# Editing a minibinder against a MULE transposase domain protein

The target is a MULE transposase domain-containing protein from Elysia marginata.

Target sequence: MEHVPTEFELADIEVGNRRHLLFFTKWQMDLLKNVRRWFVDATFKVVKAPFTQLWSVHTFVKADQETKQVPLAFALMSGKRRRDYQAVLRGLKGELERLHGEGASFDLEAVLADFEAAEWGAFRHVFPAVRSVVAIFTGVKLSSERYKS

Starting binder: MSKKLLNLSKKEFKPFVKEVKPLAQEFTEESLNTRYSPKEKNYTSLRKARRKRKKRFHKKVNKVIDKYYGKRDRQ

The two are predicted to dock like this:
Amino acid sequence: MEHVPTEFELADIEVGNRRHLLFFTKWQMDLLKNVRRWFVDATFKVVKAPFTQLWSVHTFVKADQETKQVPLAFALMSGKRRRDYQAVLRGLKGELERLHGEGASFDLEAVLADFEAAEWGAFRHVFPAVRSVVAIFTGVKLSSERYKS
Amino acid sequence: MSKKLLNLSKKEFKPFVKEVKPLAQEFTEESLNTRYSPKEKNYTSLRKARRKRKKRFHKKVNKVIDKYYGKRDRQ
Repeated sequence: MEHVPTEFELADIEVGNRRHLLFFTKWQMDLLKNVRRWFVDATFKVVKAPFTQLWSVHTFVKADQETKQVPLAFALMSGKRRRDYQAVLRGLKGELERLHGEGASFDLEAVLADFEAAEWGAFRHVFPAVRSVVAIFTGVKLSSERYKS
Repeated sequence: MSKKLLNLSKKEFKPFVKEVKPLAQEFTEESLNTRYSPKEKNYTSLRKARRKRKKRFHKKVNKVIDKYYGKRDRQ
């Protein structure tokens, strides 16, 4: 099955009057299940209303002489409150179970991001056993001061 | 006003998603096919390349958002 175009699946997540669109392929979810570290990227202000950010989860894959950053899921989000992030994360858990069967879980051990308080709280809530680590993502030196909202 | 911005009917939703999915696929493929020389192990170079790809992806996504949500407010 060389190259059957992998169709992106969509989870349409509603939180009050806010709507989040979670995109992934089965292939990406399979990889996301097996990685022990998630690198989270959220970019405010660069997507237009009604969305507030394009949220994404990445991993790094070593291929030959290169390290590649591979996106594994995307969310067009229309909010940035803890409940919004919780809904997206629960959406990921739900889609994992749908694709891999009841009781399936991520091998996730740590999340690395330039966290804001709401996102940090959501990860601790949905994945309480997982460490949240200040991101050294993409070579940018991050400090806890960057968590100030 | 803000309720209109957040409400996307299932009819409007399908074509919007149909246009966004290929953009997500393109960004994913670009990320997989990126070539760096071995000496580009420097995170600054990788971060720069990633930032360029991300900006391009965001620009294209914003064009689709404008098409379906166009913010002259459809009143």

All structures and binding effects described here come from computational prediction rather than measurement.

## Ile65Val

Ile65, in the binder's second helix, rests against target Lys48 and Phe51. Once Ile65Val is made, the binder is predicted to grip the target more loosely than the starting design, which remains the baseline. No reliable bound arrangement emerges. Valine is one carbon shorter and may fail to fill the space beside the target's ring.

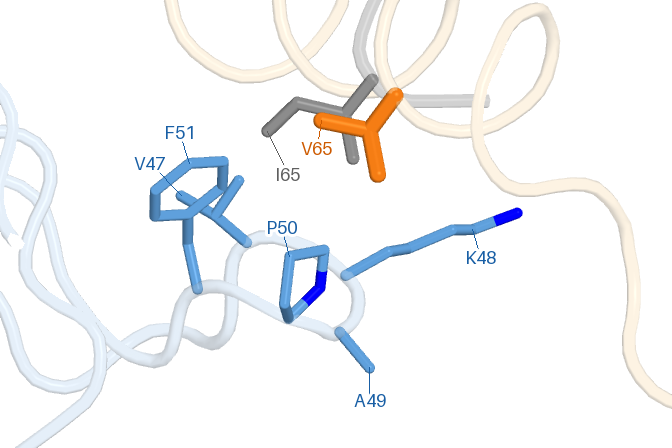
Ile65Val beside target residues Val47 to Phe51, with the old side chain gray, the new one orange and the target blue. Each close-up shows one of several predicted models, with close polar atoms joined by dashes; only those that persist from model to model count as bonds in the text.

## Tyr43Leu

Consider Tyr43Leu, which replaces a second-helix residue that has no stable target contact. It tends to leave predicted binding alone. Leucine finds no lasting partner either, which probably explains the indifference, and the baseline keeps tyrosine.

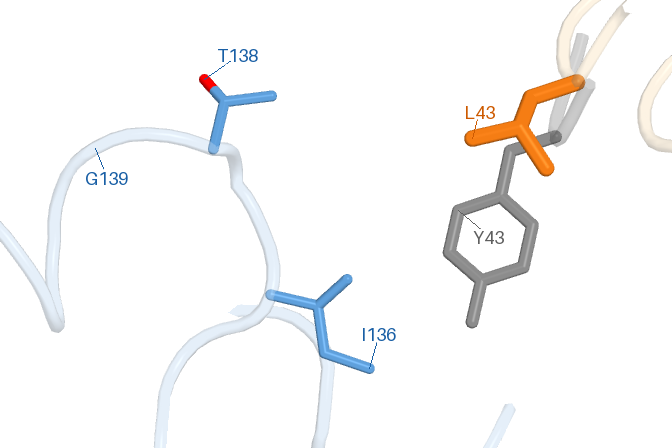
Tyr43Leu with target Ile136, Thr138 and Gly139.

## Asp66Tyr

Binder Asp66 lies against target Lys48 and forms a salt bridge with it. With Asp66Tyr on the binder, computed affinity decreases relative to the baseline. The candidate cannot be placed confidently and is dropped. Either the lost charge or the added bulk could be responsible.

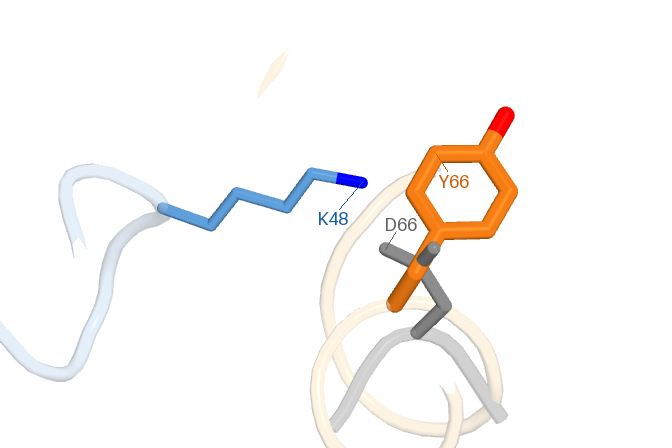
Asp66Tyr with target Lys48.

## Val20Glu+Gln25Leu+Thr28Asn

In the binder's first helix, Val20 touches target Phe23, Gln25 touches target Phe8, and Thr28 meets target Pro71 while hydrogen bonding to target Gln28. With Val20Glu+Gln25Leu+Thr28Asn, the binder ends up binding worse in the prediction, and the baseline stands. The bound geometry is uncertain. Burying a carboxylate against phenylalanine is a plausible cost, but the edits cannot be judged separately.

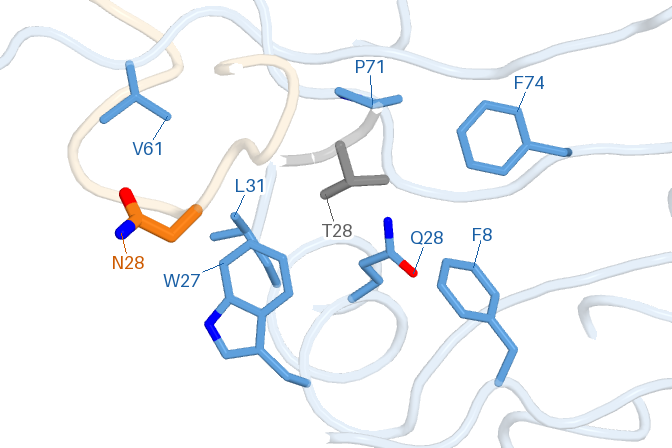
Thr28Asn, overlaid on the baseline pose, with target residues including Trp27, Gln28 and Pro71.

## Leu8Trp+Phe13His+Asn62Asp

Binder Leu8 makes a backbone hydrogen bond to target Arg19, and binder Phe13 nestles among target Leu10, Asp12, Arg19 and Leu21. Binder Asn62 hydrogen bonds to the backbone of target Val46 and Lys48. When introduced into this binder, Leu8Trp+Phe13His+Asn62Asp severely impairs predicted binding.

The candidate yields no dependable complex and is discarded. Histidine may be too polar for the target's leucines, and aspartate lacks asparagine's hydrogen bond donor, though the bulky tryptophan could also contribute.

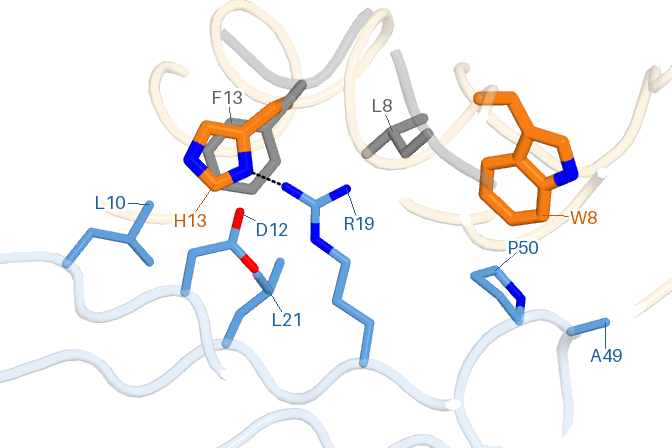
Phe13His and Leu8Trp with target Leu10, Asp12, Arg19, Leu21, Ala49 and Pro50.

## Asp66Lys

This edit reverses the binder charge paired with target Lys48. Once Asp66Lys is made, the binder is expected to hold the target about as tightly as the baseline does. The new lysine only grazes target Lys48, and the edit is not kept. The salt bridge thus appears dispensable, so tyrosine's earlier penalty more likely reflects its bulky, rigid ring.

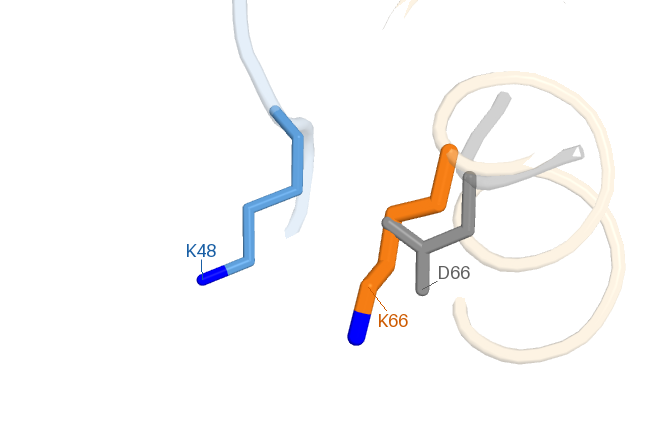
Asp66Lys with target Lys48.

## Pro38Asn

Consider Pro38Asn, at a binder loop position with no persistent target contact. Modelled binding stays about the same. The asparagine brushes target Gln65 and Thr67, and binder Arg35 comes against target Glu66. These peripheral contacts seem to add little, and proline stays.

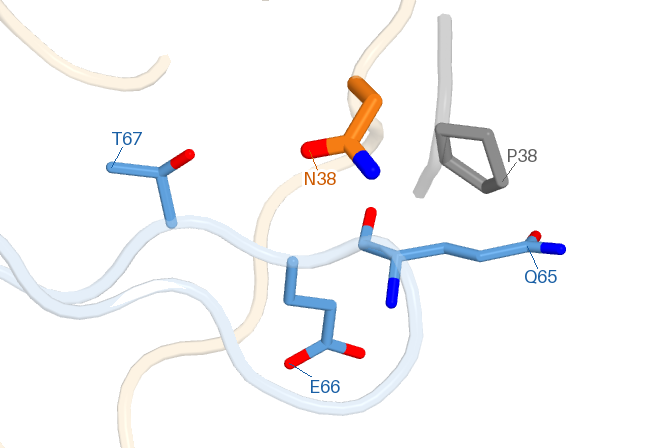
Pro38Asn with target Gln65, Glu66 and Thr67, the baseline binder overlaid on the new pose.

## Leu5Tyr+Val20Glu+His58Leu

Binder Leu5 skims target Pro50, binder Val20 meets target Phe23, and binder His58 lies against target Thr43 and Val46. With Leu5Tyr+Val20Glu+His58Leu, computed affinity falls far below the baseline, which is retained. No trustworthy pose is available to explain the fall. Both candidates containing Val20Glu fare poorly, which casts suspicion on that charge without isolating it.

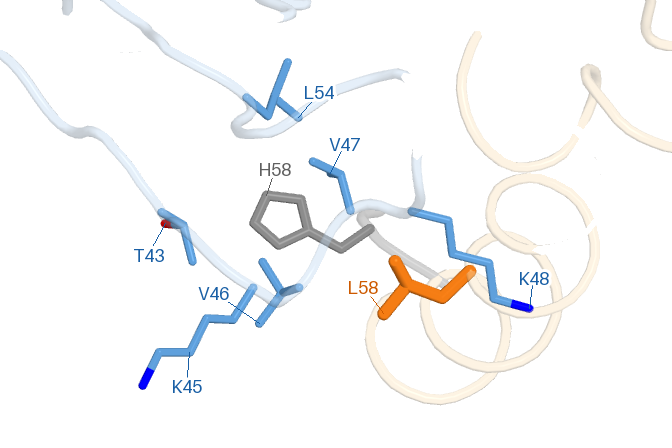
His58Leu, overlaid on the baseline pose, with target residues including Thr43, Val46 and Leu54.

## Lys54Glu

Lys54, in the binder's second helix, forms a salt bridge with target Asp41. As for Lys54Glu, the binder ends up with better predicted binding, and this candidate becomes the baseline.

Local chemistry does not explain the gain, since the glutamate sits near the like charge of target Asp41. The binder shifts, however, bringing its Tyr43 against target Phe39, Phe60 and Ile136, while its Leu8 and Thr28 lose their hydrogen bonds to the target. The new hydrophobic contact may outweigh these polar costs.

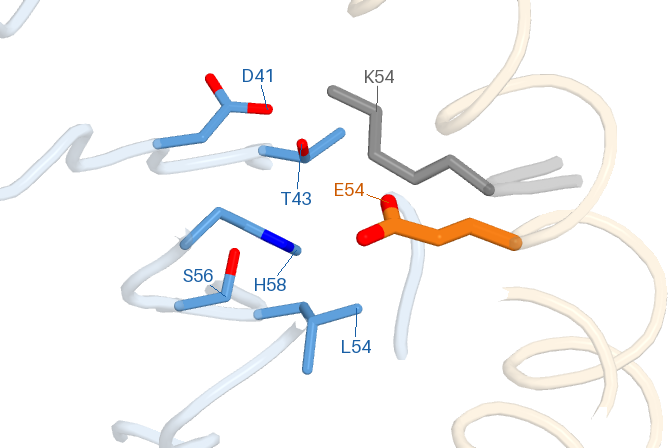
Lys54Glu with target Asp41, Thr43, Leu54, Ser56 and His58.

## Ser31Met

Ser31, in the binder's first helix, touches target Pro71. When introduced into this binder, Ser31Met improves modelled binding and is carried forward. Methionine keeps that contact and also reaches target Gln69, while binder Leu32 regains a backbone hydrogen bond to target Lys68. The longer, flexible side chain probably covers a part of this target strand that serine cannot reach.

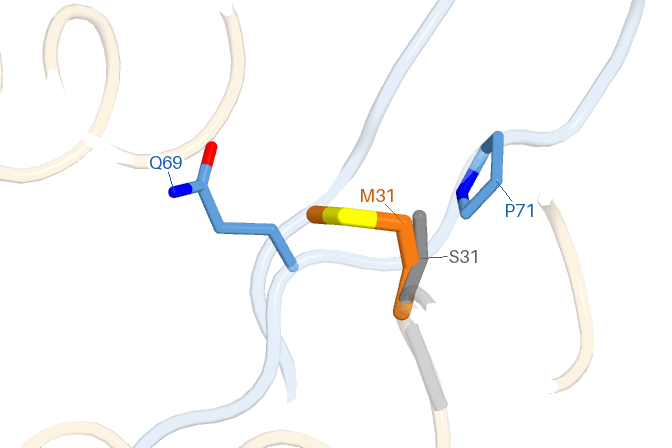
Ser31Met with target Gln69 and Pro71.

## Tyr36Phe+Tyr43Pro+Phe57Leu

Binder Tyr36 pairs backbone to backbone with target Thr67 and touches target Gln69. Binder Tyr43 now meets target Phe39, Phe60 and Ile136, and binder Phe57 meets target Leu54 and Phe74. Once Tyr36Phe+Tyr43Pro+Phe57Leu is made, the binder is predicted to grip more tightly, and all three edits enter the baseline.

On the binder, Phe36 preserves the tyrosine's contacts, Pro43 sits against target Phe39, Ile136 and Phe137, and Leu57 scarcely reaches the old partners. Binder Phe27, Leu46 and Arg47 gain contact with target Pro71, Gln69 and Asp41, respectively, while binder Thr28 and Arg50 lose some packing. The second helix may be seated better, but no single edit can take the credit.

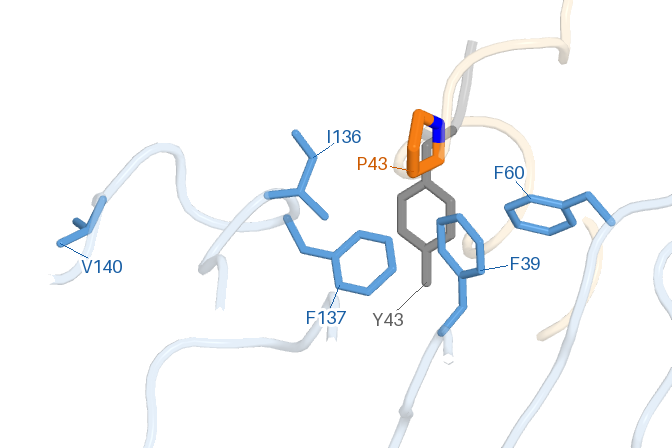
Tyr43Pro with target Phe39, Phe60, Ile136, Phe137 and Val140.

## Lys4Tyr+Leu5Phe+Leu46Ile

Binder Lys4 grazes target Asn17, and binder Leu5 lies along target Asn17, Arg18 and Arg19. Binder Leu46 touches target Phe60, Thr67 and Gln69, with a backbone hydrogen bond to the last. Consider Lys4Tyr+Leu5Phe+Leu46Ile, which greatly worsens predicted binding and is set aside.

The tyrosine finds target Pro50, but the phenylalanine retains only target Arg19 and the isoleucine only target Phe60. Among other rearrangements, binder Arg47 loses its packing against target Asp41. Isoleucine branches closer to the backbone than leucine and may unsettle this helix's fit, although the loop edits could share the blame.

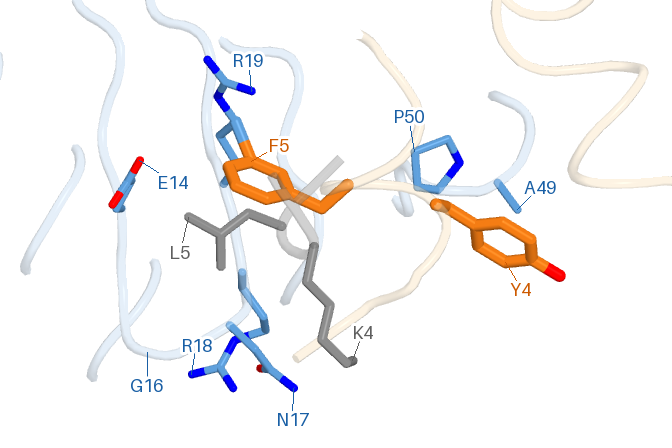
Leu5Phe and Lys4Tyr with target residues including Asn17, Arg18, Arg19 and Pro50.

## Arg47Gln

Binder Arg47 forms salt bridges with target Asp41 and Asp114 and leans on target Phe137. With Arg47Gln on the binder, computed affinity drops steeply relative to the baseline, so arginine stays. Glutamine holds no lasting contact, the pose shifts, and binder Arg35 loses its salt bridge to target Glu66. Contacts gained elsewhere do not compensate. The target's aspartates probably call for both the reach and the positive charge of arginine.

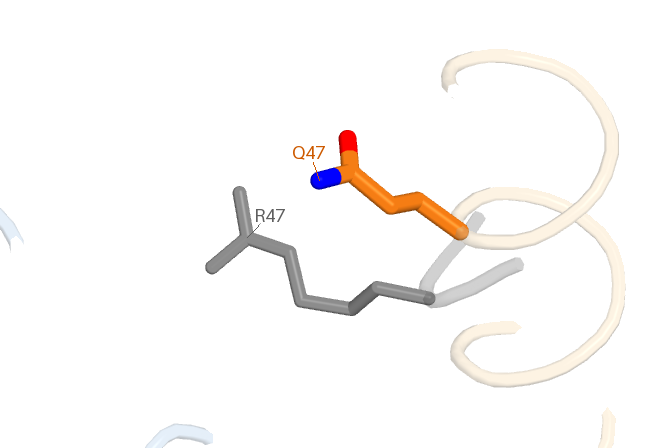
Arg47Gln, the baseline binder overlaid on the new pose, with no target residue near enough to draw.

## Tyr69Phe

Binder Tyr69 rests on target Pro50 and Phe51. As for Tyr69Phe, the binder ends up binding worse in the model, and tyrosine is kept. The new ring retains only target Pro50. Some contacts form elsewhere, but binder Phe13 loses target Leu10 and Asp12. The hydroxyl may help position the ring, though no hydrogen bond to the target accounts for its value.

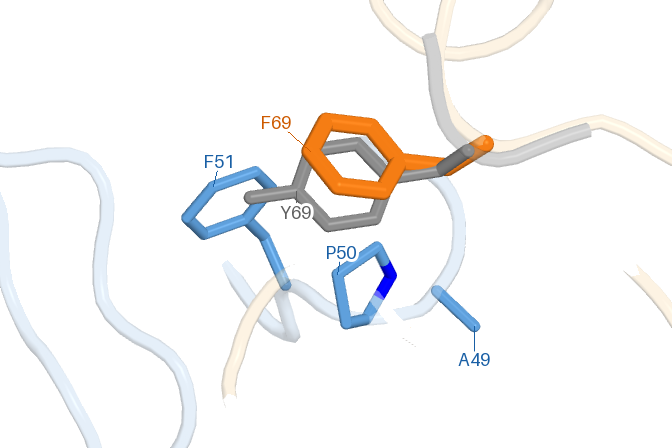
Tyr69Phe with target Ala49, Pro50 and Phe51.

## Gln25Val

Binder Gln25 hydrogen bonds to target Thr6 and lies against target Phe8. When introduced into this binder, Gln25Val impairs predicted binding and is not adopted. Valine keeps the aromatic contact but cannot make the hydrogen bond, and binder Lys21 loses touch with target Glu9. This edge of the site seems to suit a longer side chain with a polar tip.

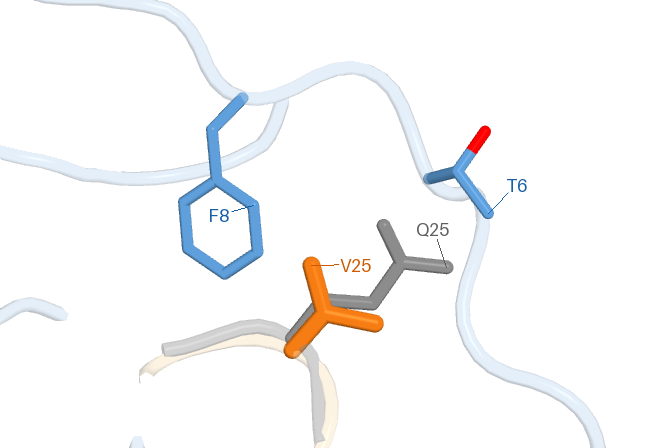
Gln25Val with target Thr6 and Phe8.

## Leu5Phe

Binder Leu5, beside target Asn17, Arg18 and Arg19, is now edited alone. Once Leu5Phe is made, the binder is expected to grip about as tightly as the baseline, which stays unchanged. The ring settles against target Pro50, apparently trading one contact patch for another. This tolerance suggests that the large loss with Lys4Tyr+Leu5Phe+Leu46Ile arises from the other two edits or from the combination.

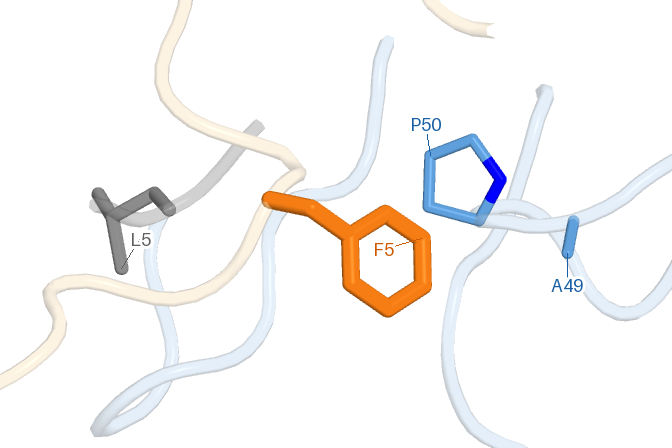
Leu5Phe with target Ala49 and Pro50, the baseline binder overlaid on the new pose.

## Ser31Met+Tyr36Phe+Tyr43Pro+Lys54Glu+Phe57Leu

The best design carries these five edits. It has a confidently modelled interface and is predicted to bind far better than the starting design.

Final binder: MSKKLLNLSKKEFKPFVKEVKPLAQEFTEEMLNTRFSPKEKNPTSLRKARRKREKRLHKKVNKVIDKYYGKRDRQ

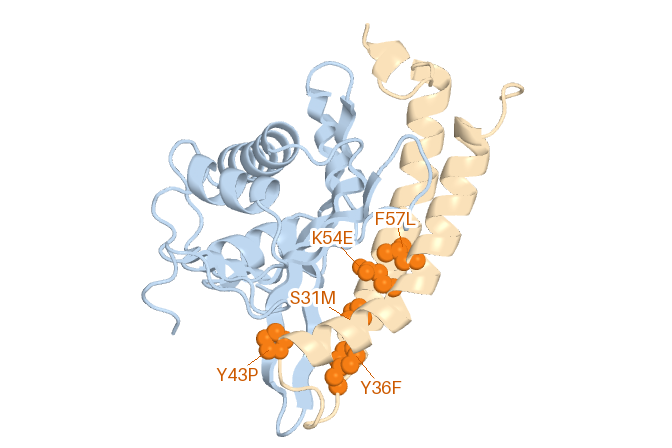
The final complex, with the target pale blue, the binder pale orange and the edited side chains as orange spheres.

## What the target wants from a binder

The predictions favor a largely nonpolar first helix. Binder Phe13, Phe16, Val20, Ala24 and Phe27 cover a surface that includes target Phe8, Leu10, Leu21, Phe23 and Phe74, although none is tested alone. Binder Met31 extends this cover across target Gln69 and Pro71, and binder Gln25 supplies a polar tip for target Thr6.

On the second helix, the predictions strongly favor the long, positive Arg47 facing target Asp41 and Asp114. Nearby, the favored binder places compact Pro43 and nonpolar Leu46 against target aromatic rings. Farther along, it offers the amide of Asn62 to the target backbone, and the full side chains of Ile65 and Tyr69 to target Phe51.

The predictions discourage trimming those last two side chains, neutralizing binder Arg47, placing tyrosine at binder position 66 and, less certainly, putting a charge at binder position 20. Salt bridges need judging individually: that of binder Asp66 appears expendable, and binder position 54 does better with glutamate than with a bridging lysine, apparently because the whole binder settles differently.